# Editing a minibinder against RatA

An aspartate, negatively charged beside an oily phenylalanine, sits on a helix of the ribosome association toxin RatA from Desulfuromonas sp. This protein is the target of a 63-residue minibinder.

Target sequence, possibly a single domain: MYRLERNLTLDIDPIVLWDFIATPRNLDQITPPNLGFKILSNVPDEMYDGLQIRYEISIPLFGRHEWLTEISEIIPGESFVDMQIEGPYRHWRHYHQLLPVGNNASCMIDRIDYQVPFGIFGSATHALVIKKQLDEIFNYREEALLDIFGLNKET

Starting binder: MSLKDLEKDKRAERLMKKAAKKYAEENGADYEFLFFKKRNGKVRFYFKRVDNPKDIIRVEVPL

A model of the two together, with the target as the first chain:
């Protein structure tokens, strides 16, 4: 079992940031374009416990895969879980948490617990490649959020 | 939902442009669209102020 954890403090009102991250159709704006992310199912603008989302994504090492994930454990304005039902991992649980910071700022926490497939390449080398790919996805996601909300340190 | 999604929904796009213009006139500033969300027969737009990006406004209108 591996864990990726990312924390990002953003000068964005937590109500605004929640509306953005808790809207499934916004995910493509913060996913690297080279992954060809595409939501295949009909998704509501507001998620609910048990909402299943089917999407397609190209992941280096795994190729082009359909994922079926389920949203659960929603605490409105605070947190939710996105768990793989069908997909390339043996286990994938993505915990999303949003914490207010002072006035009009937020700490966005992403914690992914995952297991890579048995029998393909159970080596530490493949685990490092997957971790690198995930880090690159989250690096892009964080930069995209800063760009969307105009928070880049540009003079 | 993104600007690309908005461009595919002409009614929502028209409502966004009207709201951006009205709010710009009321506040004497330019606003840039960020994203939108539809809920319960309404559309909710988020804009940022161009000269102060930390100033984010929410505008909700009937769809």
């Amino acid at each position: 079992m591996y864990r990726l954890e990312r924390n990002l403090t953003l000068d964005i009102d937590p109500i605004v940031l929640w509306d953005f991250i808790a809207t499934p159709r916004n995910l493509d704006q913060i996913t690297p374009p080279n992954l060809g992310f595409k939501i295949l199912s009909n998704v509501p603008d507001e998620m609910y416990d048990g909402l299943q989302i089917r999407y397609e994504i190209s992941i280096p090492l795994f190729g082009r895969h359909e994922w079926l994930t389920e949203i659960s454990e929603i605490i409105p304005g605070e947190s939710f879980v996105d768990m793989q039902i069908e997909g390339p991992y043996r286990h994938w649980r993505h915990y999303h948490q949003l914490l207010p910071v002072g006035n009009n700022a937020s700490c966005m926490i992403d914690r992914i617990d995952y297991q890579v497939p048995f029998g393909i390449f159970g080596s530490a080398t493949h685990a490092l490649v997957i971790k690198k790919q995930l880090d690159e996805i989250f690096n892009y996601r964080e930069e995209a959020l800063l760009d969307i909300f105009g928070l880049n340190k540009e003079t | 939902m993104s600007l690309k999604d908005l461009e595919k929904d002409k009614r929502a796009e028209r409502l966004m442009k009207k709201a951006a213009k009205k709010y710009a006139e009321e506040n004497g500033a330019d606003y840039e669209f960020l994203f939108f969300k539809k809920r319960n027969g309404k559309v909710r737009f988020y804009f940022k102020r161009v000269d102060n990006p930390k100033d984010i406004i929410r505008v909700e209108v009937p769809l």

All structures and changes in binding here are computed predictions, with nothing measured in a lab. Each design is made from the incumbent, the best design so far, and compared with it. Edited positions always belong to the binder. The first incumbent is the starting binder, which cannot be placed reliably on RatA.

## P53H + R58K

Q: Hypothetically, would P53H + R58K make binding worse or better?

A: Neither, by prediction, so the incumbent stays. In a loop, H53 hydrogen-bonds to target D11 and rests against G150 and L151. On the third strand, K58 forms a salt bridge with target D19. These plausible contacts bring no clear advantage.

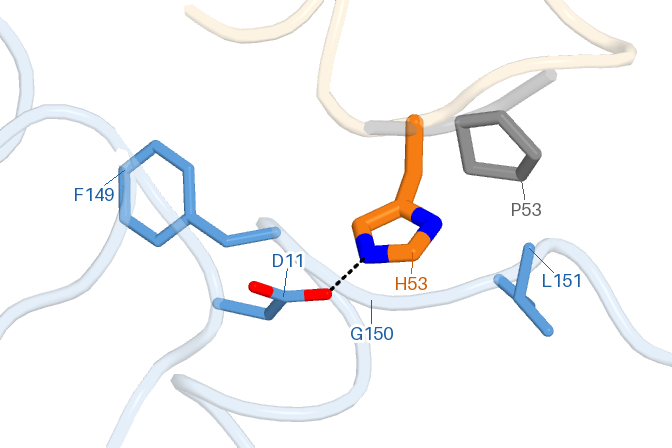
P53H near target D11, F149, G150 and L151, with the old side chain gray, the new one orange and target residues blue. Here and below, any dashes link polar atoms that lie close in one sampled model; the discussion ignores those that don't recur across predictions.

## L34E + K37R

Q: Quick check on L34E + K37R: gain, loss, or wash?

A: A predicted loss. The first strand trades a hydrophobic leucine for an acid and keeps a positive charge at 37. The binder's placement remains uncertain, so contacts cannot explain the decline.

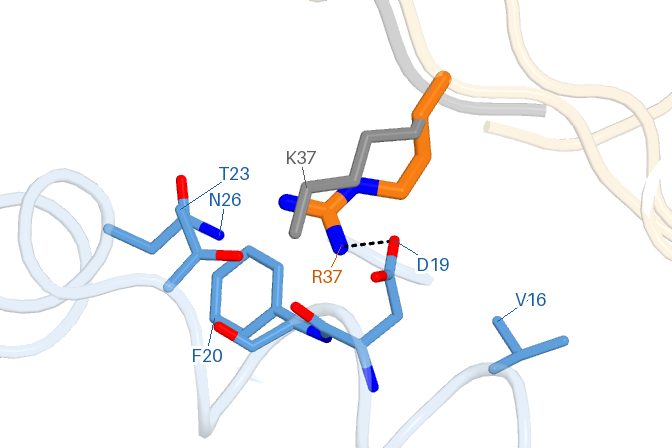
K37R near target V16, D19, F20, T23 and N26, with the old binder laid onto the new pose.

## Y46H + I56E

Q: How does Y46H + I56E fare against the incumbent?

A: It is predicted to fare worse. The second strand gets a smaller ring, and the third gets a charge in place of a hydrophobic side chain. Without a dependable pose, the cause stays open.

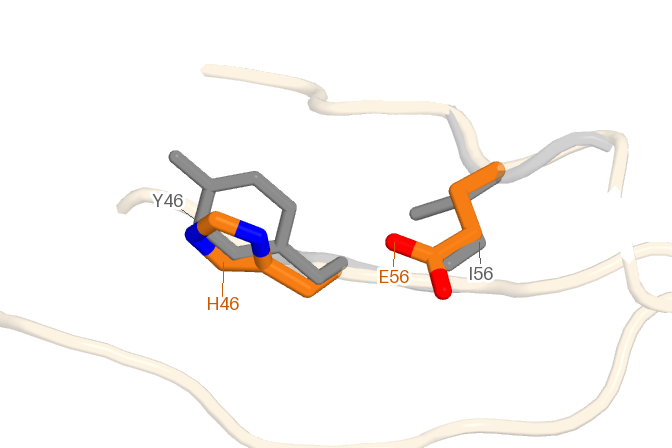
Y46H + I56E, with the old binder laid onto the new pose and no target residue close enough to draw.

## S2G + K48R

Q: Would S2G + K48R weaken binding or strengthen it?

A: Neither, in the model. Glycine allows more flexibility near the binder's N-terminus, while arginine preserves a positive charge on the second strand. No clear pose emerges, and neither edit is kept.

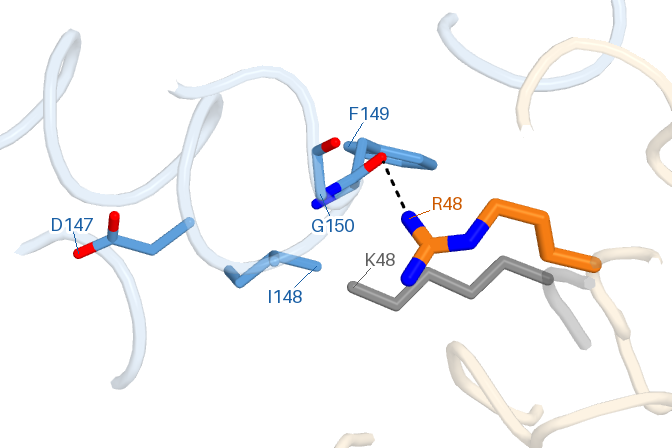
K48R near target D147, I148, F149 and G150.

## K37Y + Y46L

Q: Is K37Y + Y46L a gain, a loss, or a wash?

A: A computed wash. The first strand gains an aromatic ring and the second loses one, but the binder still has no settled position. The incumbent stays.

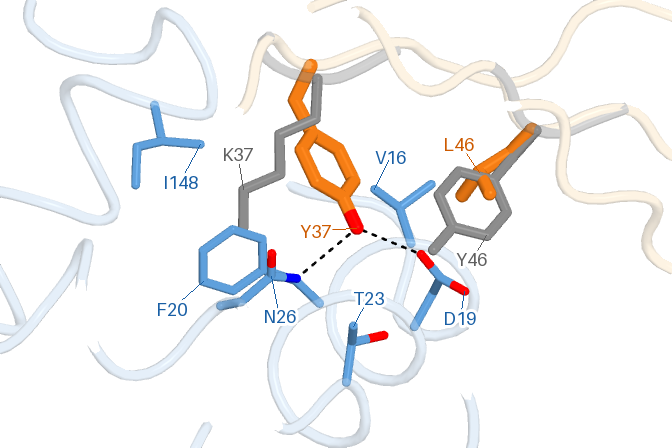
K37Y + Y46L near target V16, D19, F20, T23, N26 and I148, with the old binder laid onto the new pose.

## K38I + R44K

Q: How does K38I + R44K compare with the incumbent?

A: Its predicted binding is worse. Isoleucine removes a charge from the first strand, and lysine replaces arginine's broad charged group on the second. There are no trustworthy contacts to explain the result.

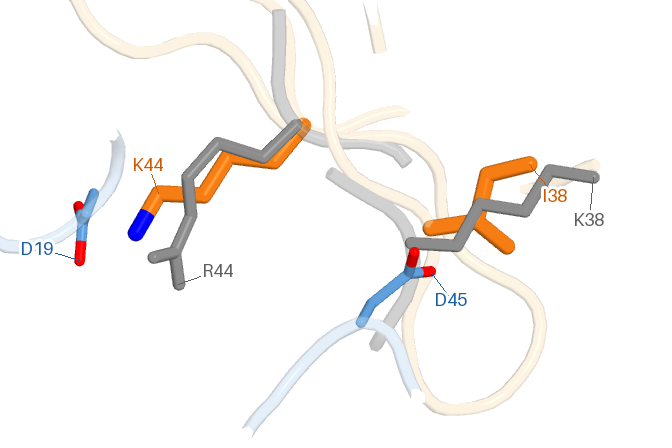
K38I + R44K near target D19 and D45.

## K37V + K54R

Q: Hypothetically, would K37V + K54R make binding worse or better?

A: Far better, by prediction, and this design becomes the incumbent. The binder now has a defined pose. On the first strand, V37 lies against target D19 and T23, while loop residue R54 touches target D11 and forms a salt bridge with it.

Compact, strand-favoring valine may fit against the helix better than lysine or the arginine and tyrosine tried earlier. Arginine at 54 may reach the acid more readily than lysine. The edits arrive together, so neither earns sole credit.

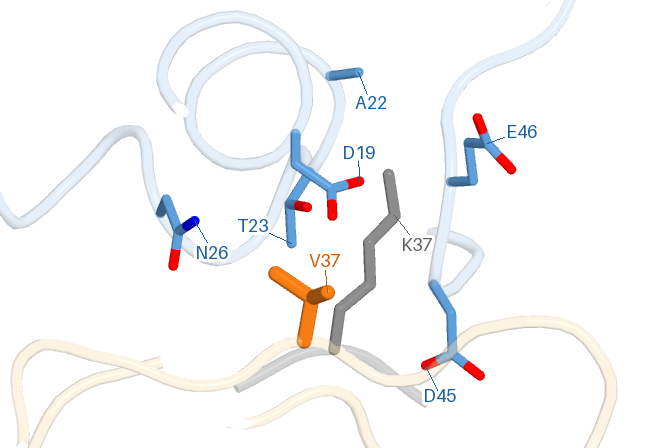
K37V near target D19, A22, T23, N26, D45 and E46.

## M1A + Y46F

Q: Quick sanity check on M1A + Y46F: gain, loss, or wash?

A: A large predicted loss. At the binder's tip, A1 keeps the backbone hydrogen bond to target N26 but loses methionine's contact with R25. F46 still lies against target V16 and D19, but lacks the hydroxyl that hydrogen-bonds to D19. The pose also shifts.

Either missing contact could matter. The earlier wash involving Y46L comes from a binder with no established pose to disrupt.

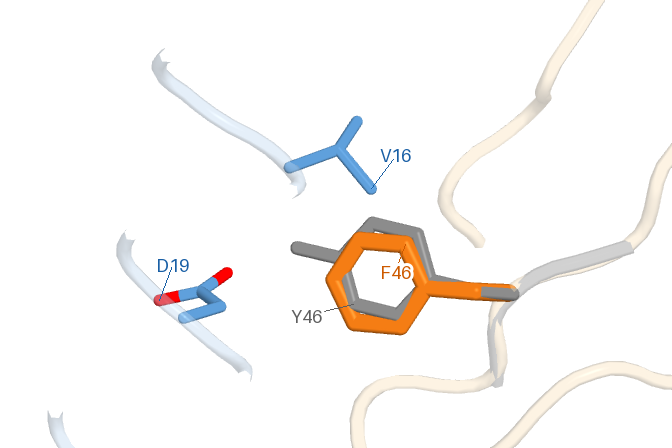
Y46F beside target V16 and D19.

## M1Q + R39V

Q: How does M1Q + R39V fare against the incumbent?

A: It fares worse in the model. Q1 retains methionine's contacts with target R25 and N26. On the first strand, R39 forms salt bridges with target D19 and E46, and hydrogen-bonds to T23 and the backbone of D19 and D45. Valine keeps only the packing against E46.

Losing that polar network is the likelier cause, even though binder F35 gains contact with target D19.

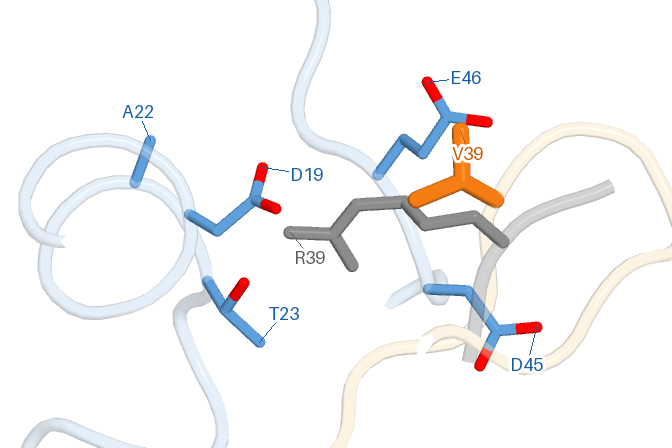
R39V near target D19, A22, T23, D45 and E46.

## F35L + R44F

Q: Would F35L + R44F make this a worse binder or a better one?

A: Far worse, as computed. On the first strand, F35 nestles against target V16, F20 and F149, whereas leucine no longer reaches V16. R44 forms a salt bridge with target D19, whereas phenylalanine finds no lasting partner. Binder V37 also loses touch with target T23. Both reduced packing and lost charge pairing may contribute.

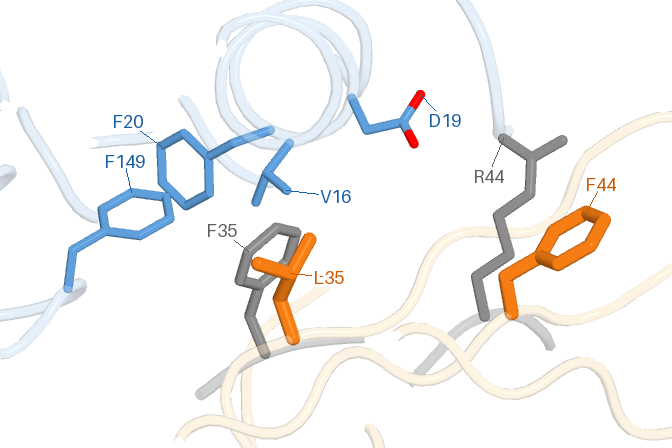
F35L + R44F near target V16, D19, F20 and F149.

## R39Y + R44H

Q: Gain, loss, or wash for R39Y + R44H?

A: A large modelled loss. Both arginines pair with target D19 in the incumbent, and R39 also pairs with target E46. With them replaced, the binder can no longer be placed reliably. Tyrosine and mostly neutral histidine are probably poor substitutes beside these acids.

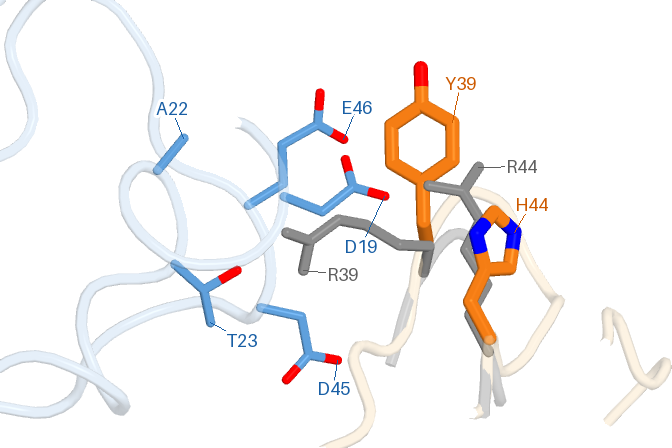
R39Y + R44H near target D19, A22, T23, D45 and E46.

## F35A + K48V

Q: Briefly, how does F35A + K48V compare with the incumbent?

A: It is predicted to fare far worse, and the pose becomes uncertain. Alanine removes the ring that covers target V16, F20 and F149. K48 only grazes target F149 and G150, so the missing ring is the stronger suspect, although this pair cannot prove it.

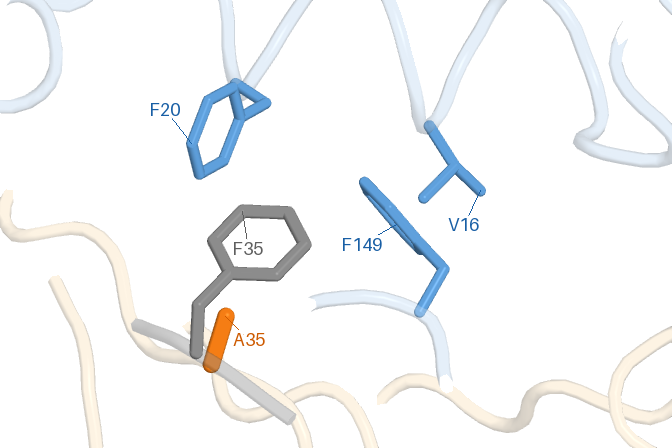
F35A near target V16, F20 and F149, with the variant laid onto the earlier design's pose.

## R44Y + K48R

Q: Hypothetically, would R44Y + K48R make binding worse or better?

A: Worse, by prediction. Y44 gives up the salt bridge to target D19 and makes no stable contact. R48 hydrogen-bonds to the backbone of target F149 but sits near the target's similarly charged K153.

Elsewhere, binder M1 and V37 lose their packing against target R25 and T23, respectively. Binder R58 picks up a salt bridge to D19, which may cushion the loss.

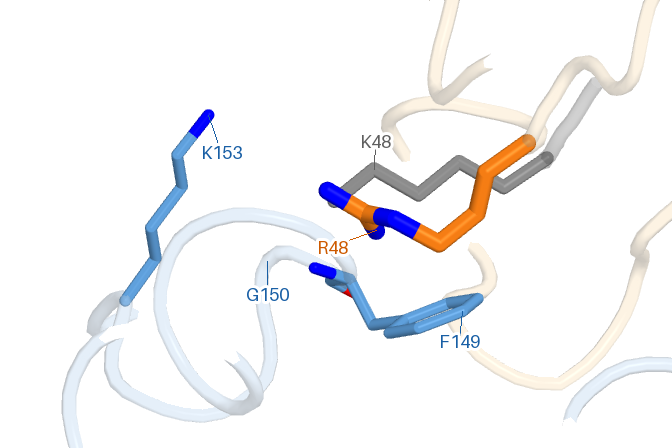
K48R near target F149, G150 and K153.

## S2G + L34M

Q: Quick check on S2G + L34M: gain, loss, or wash?

A: A predicted wash, so neither edit is kept. Position 2 only brushes target Q29 either way, and methionine rests on target F149 as leucine does. Binder I56 moves from target V16 to I12, apparently an even hydrophobic trade.

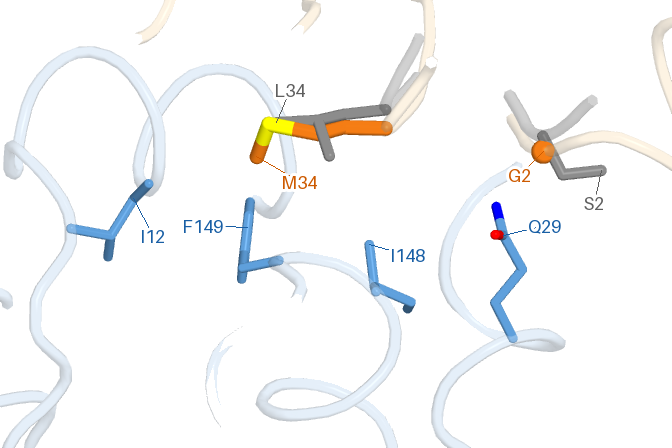
S2G + L34M with target I12, Q29, I148 and F149.

## L3M + L34V

Q: How does L3M + L34V fare against the incumbent?

A: It fares better in the model and becomes the incumbent. V34 keeps the contact with target F149 and adds I148, while binder I56 now also reaches F149. Position 3, in the first helix, has no persistent target contact before or after.

The shorter, branched valine may let the sheet sit more snugly on this hydrophobic patch, though an indirect effect of M3 remains possible.

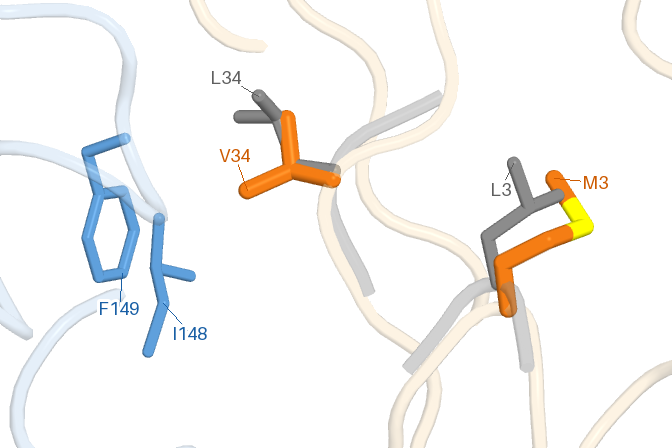
L3M + L34V with target I148 and F149.

## A12L + K38L

Q: Would A12L + K38L weaken binding or strengthen it?

A: It is predicted to strengthen it, and both edits are kept. Position 12, in the second helix, has no lasting target contact in either form. L38 lies against target D45, just as lysine does.

The contacts do not explain this gain. Nor is a hydrophobic residue at 38 a general remedy, since K38I appears in an earlier design that fares worse.

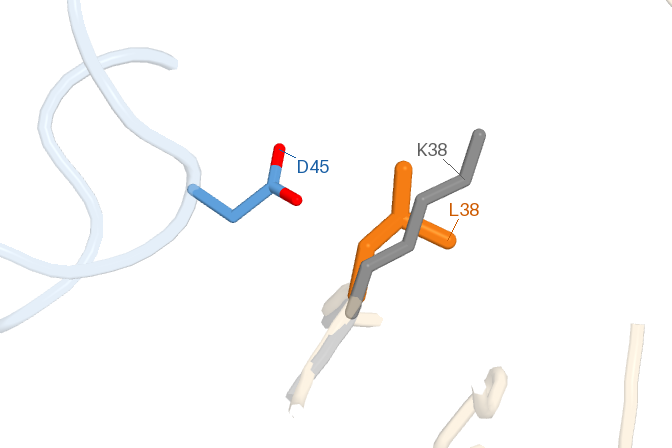
K38L beside target D45.

## The resulting design

The best design overall carries L3M + A12L + L34V + K37V + K38L + K54R. Its predicted binding is far better than the starting binder's, and its interface is modelled with confidence.

Final sequence: MSMKDLEKDKRLERLMKKAAKKYAEENGADYEFVFFVLRNGKVRFYFKRVDNPRDIIRVEVPL

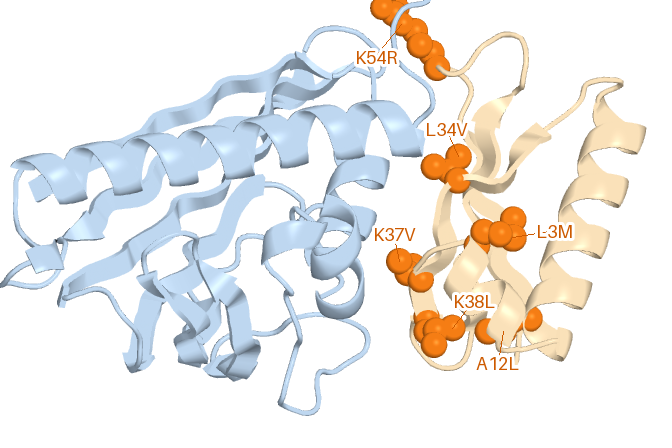
The final complex, with the target pale blue, the binder pale orange and side chains that differ from the start as orange spheres.

## What RatA wants from a binder

The predictions favor long, positive side chains facing the target's acids. Binder R39 pairs with target D19 and E46, binder R44 with D19, and binder R54 with target D11. Tyrosine suits position 46, where it offers both a ring for target V16 and a hydrogen bond to D19.

They also favor hydrophobic cover for target V16, F20, I148 and F149, supplied by a large ring at binder position 35 with branched V34 and I56. Compact binder V37 fits against target T23. At the edges, binder M1 meets target R25 and N26, and binder L38 meets target D45.

The predictions argue against shrinking binder F35, replacing R39 or R44 with uncharged residues, or removing the Y46 hydroxyl while shortening M1. Because every design changes a pair of positions, each single-residue preference remains an inference.